# Minibinder substitutions against a Fido domain-containing protein

The target is a Fido domain-containing protein from Bacillota.

Target sequence: MIYPSLEQIISDQAMIVQYTGGSPGIKDQKLLESAYYNPLQTFEGEELYPAIEEKFAVLCYGLGQNHSFQDGNKRIAVHTLTVGLEVNGIEITYTQQELIGLGLAIAQSQCSKDCILKWIEEHKKSI

Starting binder: MSYDQIYPELAKRLQARSEEARAAGITIRDKTGDDADPAVQAAFFVYQELLMETLREIKEEMKQ

In silico complex, binder last:
């Protein structure tokens, strides 16, 4: 599994807002770290989220819900999801409206991790 | 390149492509951060398309 570093996510947020609007920076470090490490949690030596899709869905949810950055929390959430899946060989397709809609739904608490997982499965390319 | 270099390499190439797009007059905004603003949404999708194109090129290079 290929997983981004926390520093990479922070750098990615800064680039996103530089080119698409808003201010860089961390609003709440503890919430950012919570979002980052939650997908990697274990219980009794076993991963809570063993599938790659599950890990990135949980990460996406935490980044979009926690308001950890000054701006671009929705954008970094869906950015991190799409890159993470593609880097790990999970190819997805989506329209502009579908991607933006996912980010909005997460921020409005209308799409939990299971909803994001369903979105991933619905957007996988057929092999 | 190795797998642990994908994220930093992607970021490096994406920054260069984003600057090229800005210089070519493609709409990319750097002022407001309102995700509900259609101009922010349009700029993000252009950025996302550059991102995914760049990532696919890196992945293709890694197969060689």
């Amino acid at each position: 599994m290929i997983y981004p570093s926390l520093e990479q996510i922070i750098s990615d947020q800064a680039m996103i807002v530089q080119y698409t609007g808003g201010s860089p920076g961390i609003k709440d470090q503890k919430l950012l770290e919570s979002a980052y490490y939650n997908p990697l949690q274990t219980f009794e030596g076993e991963e809570l989220y063993p599938a790659i899709e599950e890990k990135f869905a949980v990460l996406c949810y935490g980044l979009g819900q926690n308001h950890s950055f000054q701006d671009g929390n929705k954008r970094i959430a869906v950015h991190t999801l799409t890159v993470g899946l593609e880097v790990n060989g999970i190819e997805i397709t989506y329209t502009q409206q579908e991607l933006i809609g996912l980010g909005l739904a997460i921020a409005q608490s209308q799409c939990s991790k299971d909803c994001i997982l369903k979105w991933i499965e619905e957007h996988k390319k057929s092999i | 390149m190795s797998y642990d270099q994908i994220y930093p390499e992607l970021a490096k190439r994406l920054q260069a492509r984003s600057e090229e797009a800005r210089a070519a007059g493609i709409t990319i905004r750097d002022k407001t951060g309102d995700d509900a603003d259609p101009a922010v949404q349009a700029a993000f999708f252009v950025y996302q398309e550059l991102l995914m194109e760049t990532l696919r090129e890196i992945k293709e290079e890694m197969k060689q």

All structures and binding outcomes described here are computed predictions, not measurements.

## 1. Positions 7, 11 and 19

The first variant combines p.Tyr7Val, p.Ala11Gln and p.Glu19Gln. Binder Tyr7 lies against target Ile2, Tyr3, Pro4, Gln8 and Val83, binder Ala11 grazes target Asp12, and binder Glu19 hydrogen-bonds to target Tyr19.

It ranks about level with the start, which remains the reference, the design on which variants are built. Val7 keeps only target Gln8 and Gln19 loses steady contact, but Gln11 hydrogen-bonds to target Asp12, possibly compensating.

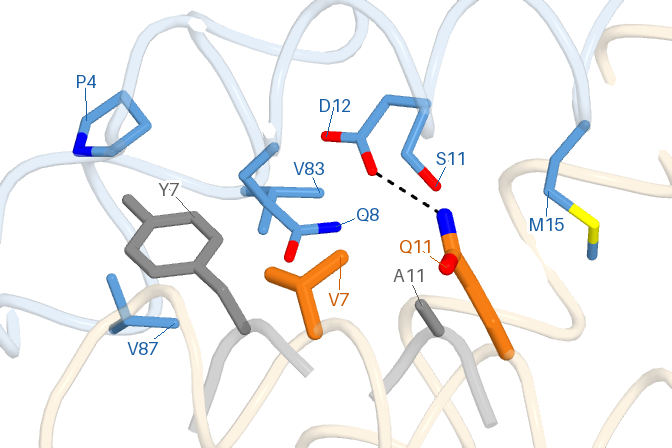
Substitutions p.Tyr7Val and p.Ala11Gln (old side chains gray, new orange) near target Gln8, Asp12 and Met15 (blue). Dashes in these pictures mark polar contacts in a single prediction; the discussion ignores those that don't recur across predictions.

## 2. Positions 45 and 47

Here p.Phe45Thr removes a ring touching target Thr95 and Gln96, and p.Tyr47Asp removes one touching target Met15, Ile16, Tyr19 and Thr20.

The variant scores far below the reference and cannot be placed reliably on the target. Putting a charge against the largely nonpolar patch is a plausible cause.

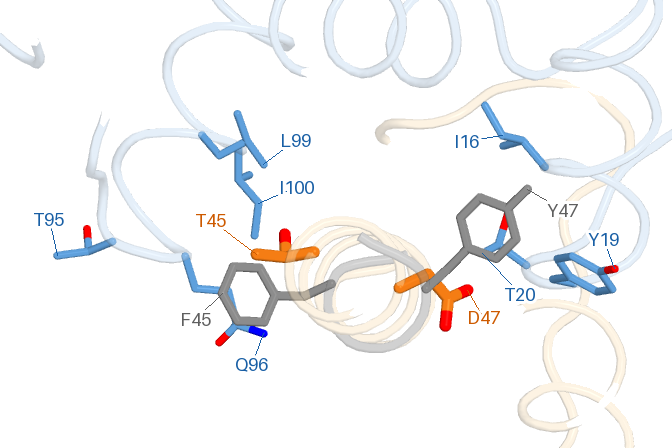
Substitutions p.Tyr47Asp and p.Phe45Thr, with target Ile16, Tyr19 and Gln96.

## 3. Positions 3, 7 and 42

The substitutions are p.Tyr3Ile, p.Tyr7Leu and p.Ala42Tyr. Both original tyrosines touch target Ile2, while the alanine grazes target Gln96.

The ranking hardly moves, and the reference stays. Ile3 and Leu7 still reach target Ile2, suggesting that aliphatic side chains suffice here. Binder Tyr42 remains peripheral.

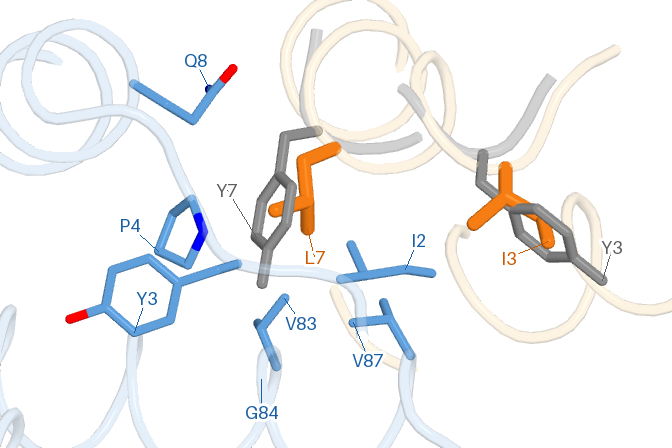
Substitutions p.Tyr7Leu and p.Tyr3Ile, with target Ile2, Pro4 and Val87.

## 4. Positions 29, 30 and 45

This variant carries p.Arg29Pro, p.Asp30Ala and p.Phe45Ala. In the binder's loop, Arg29 skims target residues 17–20 and Asp30 has no stable partner. Binder Phe45 rests on target Thr95 and Gln96.

Predicted to bind much more tightly, it becomes the reference. Pro29 meets target Tyr19, Ala30 forms a backbone-to-backbone hydrogen bond with target Thr20, and Ala45 retains target Gln96. Proline's rigidity may help seat the loop, although no substitution is tested alone.

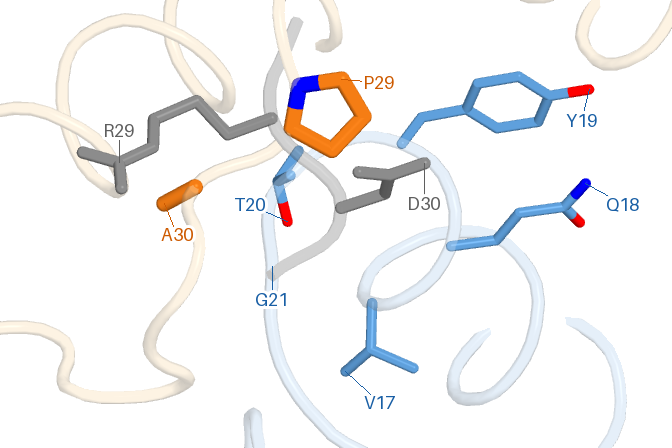
Substitutions p.Arg29Pro and p.Asp30Ala, with target Tyr19 and Thr20.

## 5. Positions 7 and 11

With p.Tyr7Phe, the ring beside the target's N-terminus loses its hydroxyl, while p.Ala11Asp replaces a methyl near target Gln8, Asp12 and Met15.

The pair ranks lower. Phe7 loses target Val83 and Val87. Asp11 hydrogen-bonds to target Gln8 but sits near target Asp12, which probably repels it.

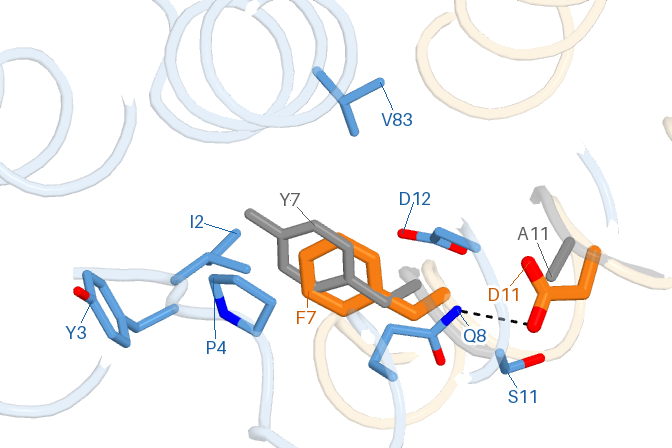
Substitutions p.Tyr7Phe and p.Ala11Asp, with target Gln8, Asp12 and Val83.

## 6. Positions 22, 30 and 33

Next come p.Arg22His, p.Ala30His and p.Gly33Gln. The arginine touches target Tyr19, and the alanine and glycine backbones hydrogen-bond to target Thr20 and Arg75, respectively.

Predicted binding is much weaker. His22 and Gln33 preserve those contacts, but His30 loses its backbone bond and binder Pro29 leaves target Tyr19. The bulkier loop may no longer lie close enough.

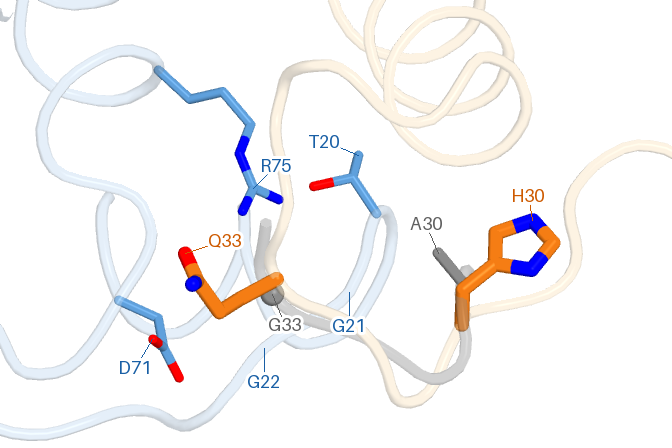
Substitutions p.Gly33Gln and p.Ala30His, with target Thr20, Asp71 and Arg75.

## 7. Positions 10 and 44

This variant pairs p.Leu10Pro with p.Phe44Tyr. The leucine contacts target Val83, and the phenylalanine sits among target Ile16, Thr20, Arg75 and Val78.

It ranks far worse, with no dependable model of the complex. Proline may disrupt the binder's first helix, and the added hydroxyl may be hard to bury.

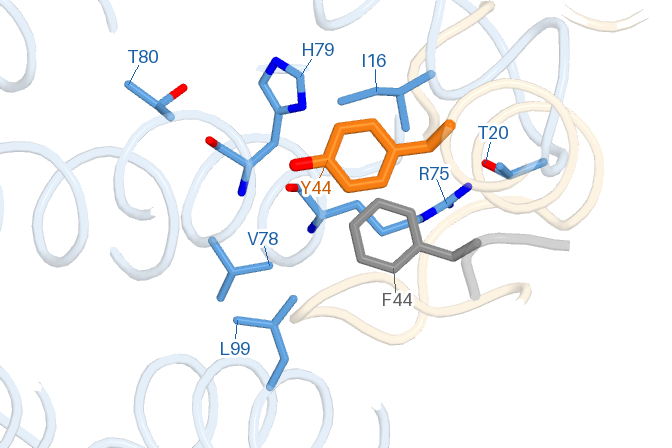
Substitution p.Phe44Tyr, overlaid on the reference pose, with target Ile16, Val78 and His79.

## 8. Positions 43 and 44

Here p.Ala43Leu enlarges a residue touching target Thr20, and p.Phe44Leu replaces the neighbouring ring, whose partners include target Ile16 and Val78.

The result scores far below the reference. Leu44 loses both those partners. Leu43 reaches target Tyr19, which loses its hydrogen bond to binder Glu19 and its contact with binder Arg22. Crowding at 43, poorer filling at 44, or both could be responsible.

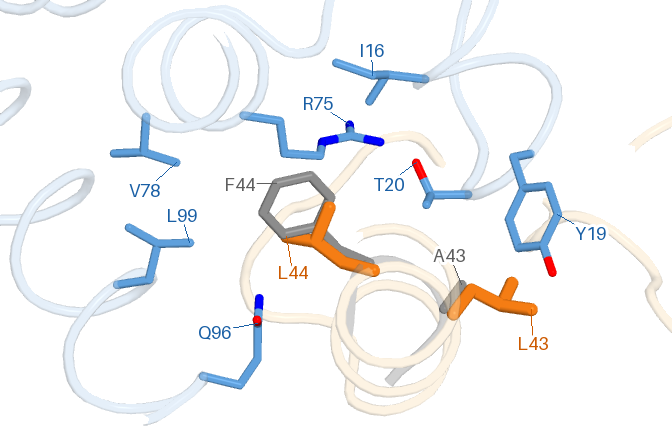
Substitutions p.Phe44Leu and p.Ala43Leu, with target Ile16, Tyr19 and Val78.

## 9. Positions 11 and 48

The substitutions are p.Ala11Glu, near target Asp12, and p.Gln48Met, replacing an amide hydrogen-bonded to target Tyr94.

This variant is predicted to bind more weakly. Met48 touches target His79 and Leu99 but lacks the hydrogen bond, and Glu11 approaches target Asp12. Since neutral Gln11 is tolerated in variant 1, charge repulsion is a likely contributor.

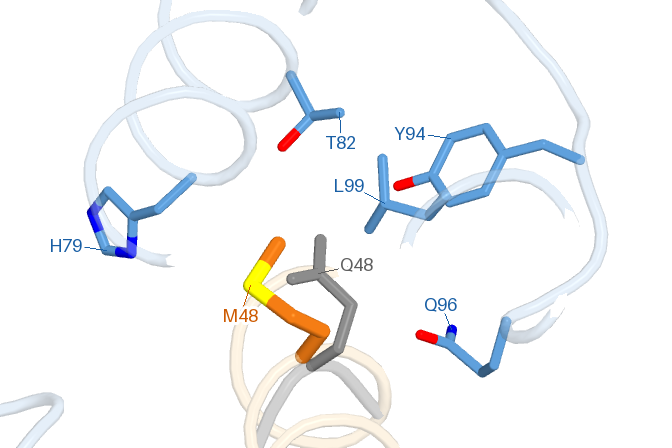
Substitution p.Gln48Met, with target His79, Tyr94 and Leu99.

## 10. Positions 19 and 47

In this variant p.Glu19Asp shortens a hydrogen-bond partner of target Tyr19, and p.Tyr47Glu replaces the ring spanning target Met15, Ile16, Tyr19 and Thr20.

It ranks far lower. Asp19 keeps the bond, whereas Glu47 loses target Met15 and Ile16. As in variant 2, an acid seems a poor replacement for this ring.

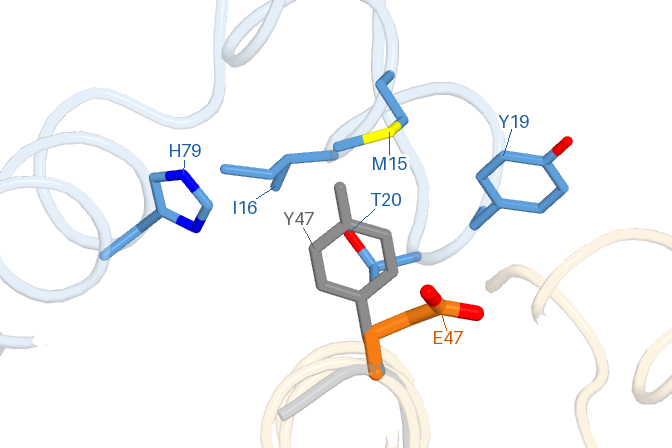
Substitution p.Tyr47Glu, with target Met15, Ile16 and Tyr19.

## 11. Positions 10 and 35

Here p.Leu10Met alters a contact with target Val83, and p.Asp35Glu lengthens an acid salt-bridged to target Arg75.

The variant scores about the same, and the reference is kept. Both interactions persist, probably because each side chain retains its chemical character.

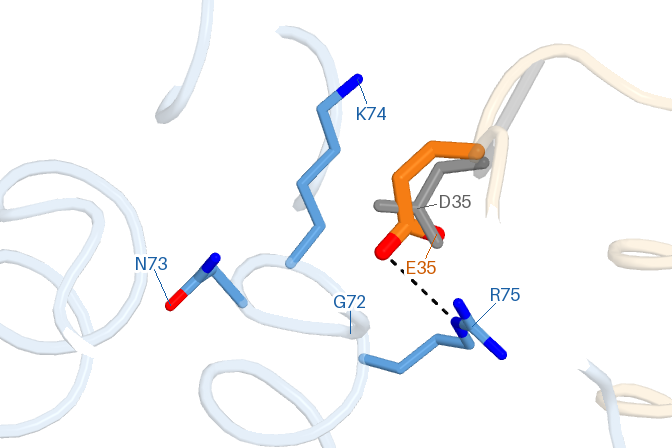
Substitution p.Asp35Glu, with target Lys74 and Arg75.

## 12. Positions 10, 43 and 55

The substitutions p.Leu10Asp, p.Ala43Gly and p.Leu55Phe change residues touching target Val83, Thr20 and Glu86, respectively.

Together they rank far worse. Asp10 has no lasting contact and Gly43 only brushes target Thr20, although Phe55 reaches target Val83, Glu86 and Val87. Lost nonpolar packing may be compounded by the poor helix propensity of aspartate and glycine.

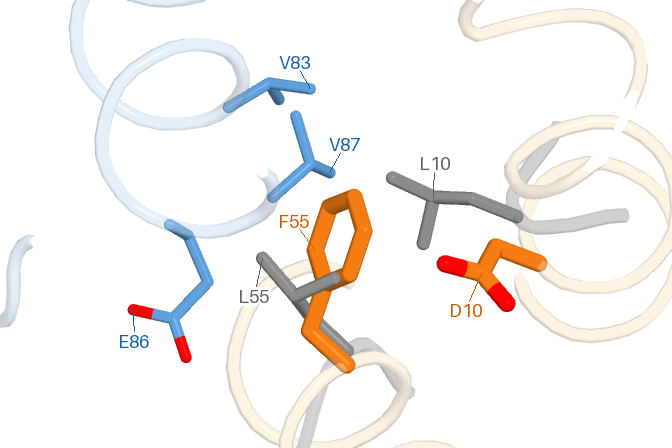
Substitutions p.Leu55Phe and p.Leu10Asp, with target Val83, Glu86 and Val87.

## 13. Positions 27 and 51

This variant joins p.Thr27Leu and p.Leu51Ala. The threonine scarcely reaches target Tyr19, while the original leucine lies against target His79 and Val83.

It scores above the reference and replaces it. Leu27 now packs against target Tyr19. Ala51 makes little contact, but binder Phe44 gains packing and binder Gln48 a hydrogen bond with target His79. The smaller residue may let its neighbours approach, though either substitution could supply the benefit.

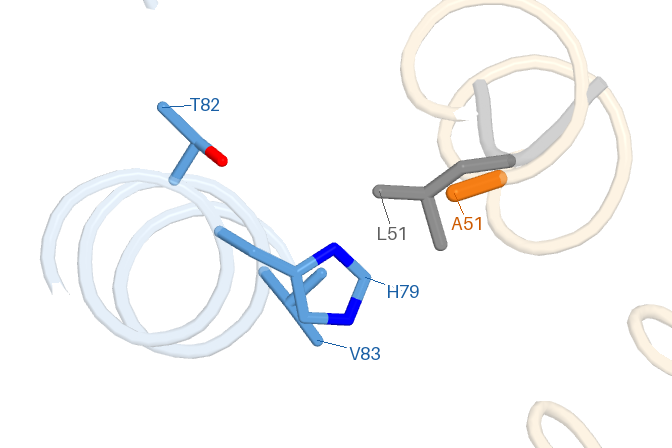
Substitution p.Leu51Ala, with target His79, Thr82 and Val83.

## 14. Positions 44 and 49

With p.Phe44Ile, the binder gives up the ring among target Ile16, Thr20, Arg75, Val78 and His79, while p.Glu49Asp shortens an acid grazing target Gln96.

The rank is essentially unchanged, so neither is retained. Ile44 touches target Thr20, Arg75 and Ile100, and Asp49 hydrogen-bonds to target Gln96. The new contacts may offset those lost.

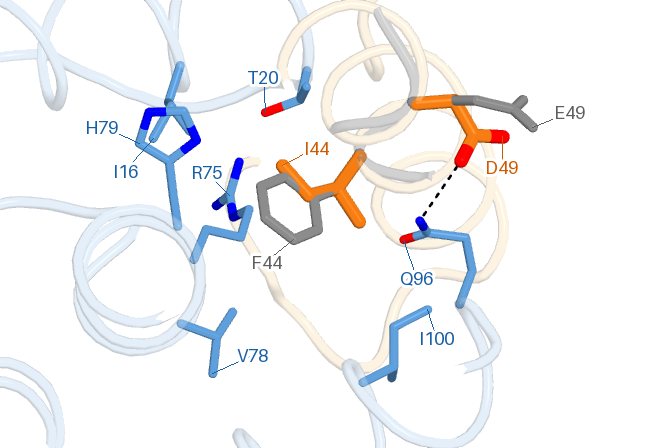
Substitutions p.Phe44Ile and p.Glu49Asp, with target Arg75, Gln96 and Ile100.

## 15. Positions 7, 14 and 35

The substitutions are p.Tyr7Trp, p.Leu14Gln and p.Asp35Glu. The tyrosine hydrogen-bonds to the backbone of target Ile2, the leucine touches target Met15, and the aspartate pairs with target Arg75.

This variant roughly ties with the reference, which stands. Trp7 leaves target Ile2 but reaches target Phe56 and Gly84 and hydrogen-bonds to target Asp12, apparently an even trade. Gln14 and Glu35 keep their predecessors' partners.

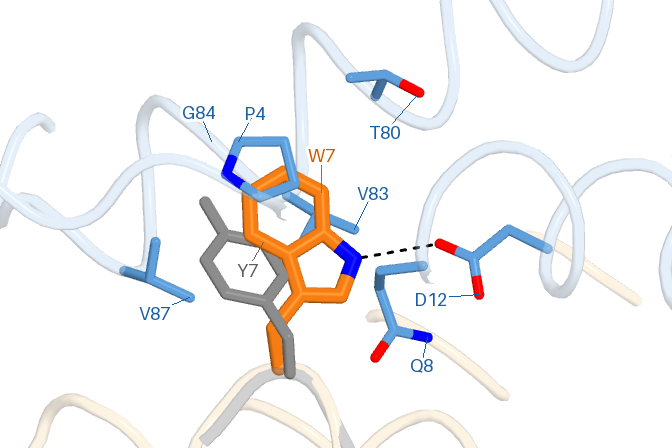
Substitution p.Tyr7Trp, with target Asp12, Val83 and Gly84.

## 16. Positions 15 and 40

Here p.Gln15Met changes a residue touching target Met15, and p.Val40Phe enlarges one touching target Arg75.

The variant ranks worse. Both contacts survive and Phe40 adds target Gly21, but binder Thr32 loses its backbone bond to target Gly22, and binder Phe44 loses target Ile16. The new ring may push the binder's loop aside.

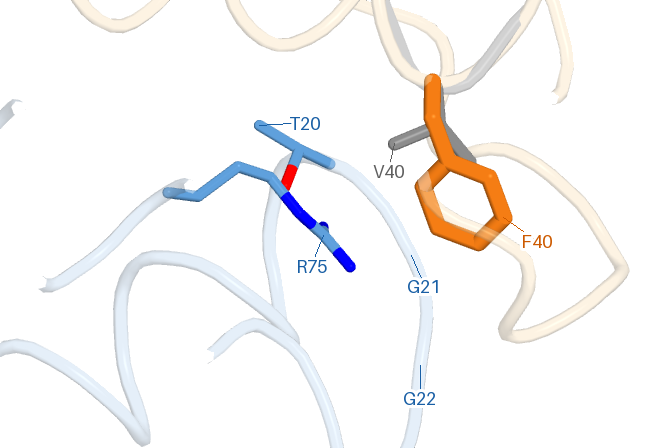
Substitution p.Val40Phe, with target Gly21, Gly22 and Arg75.

## What this target wants from a binder

The best design is variant 13, which ranks far above the start and carries p.Thr27Leu, p.Arg29Pro, p.Asp30Ala, p.Phe45Ala and p.Leu51Ala.

Final binder: MSYDQIYPELAKRLQARSEEARAAGILIPAKTGDDADPAVQAAFAVYQELAMETLREIKEEMKQ

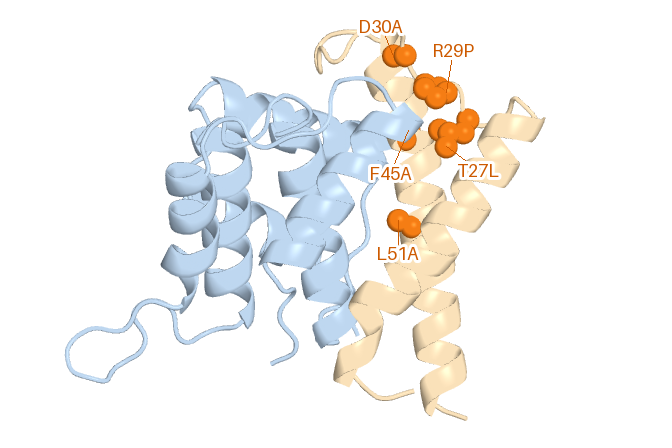
The final complex, with the target pale blue, the binder pale orange and side chains differing from the start as orange spheres.

Every variant combines substitutions, so preferences at single positions are inferences.

In the binder's loop, the predictions favor nonpolar Leu27 and Pro29 against target Tyr19, a small residue at 30, and either acid at 35 to pair with target Arg75. Backbone hydrogen bonds to target Thr20, Gly22 and Arg75 hold the modelled loop close, and variants adding bulk at binder positions 30, 40 or 43 rank lower.

In the second helix, they favor aromatic Tyr47 over an acid, a hydrophobic residue at 44 (phenylalanine, or isoleucine alongside Asp49), and hydrogen-bonding Gln48 facing target His79, Thr82 and Tyr94. Alanine suffices at 45 and 51.

In the first helix, position 7 accepts several hydrophobic side chains despite its broad contacts. The predictions favor leucine or methionine at 10 against target Val83, and disfavor proline or aspartate there, as well as an acid at 11 beside target Asp12.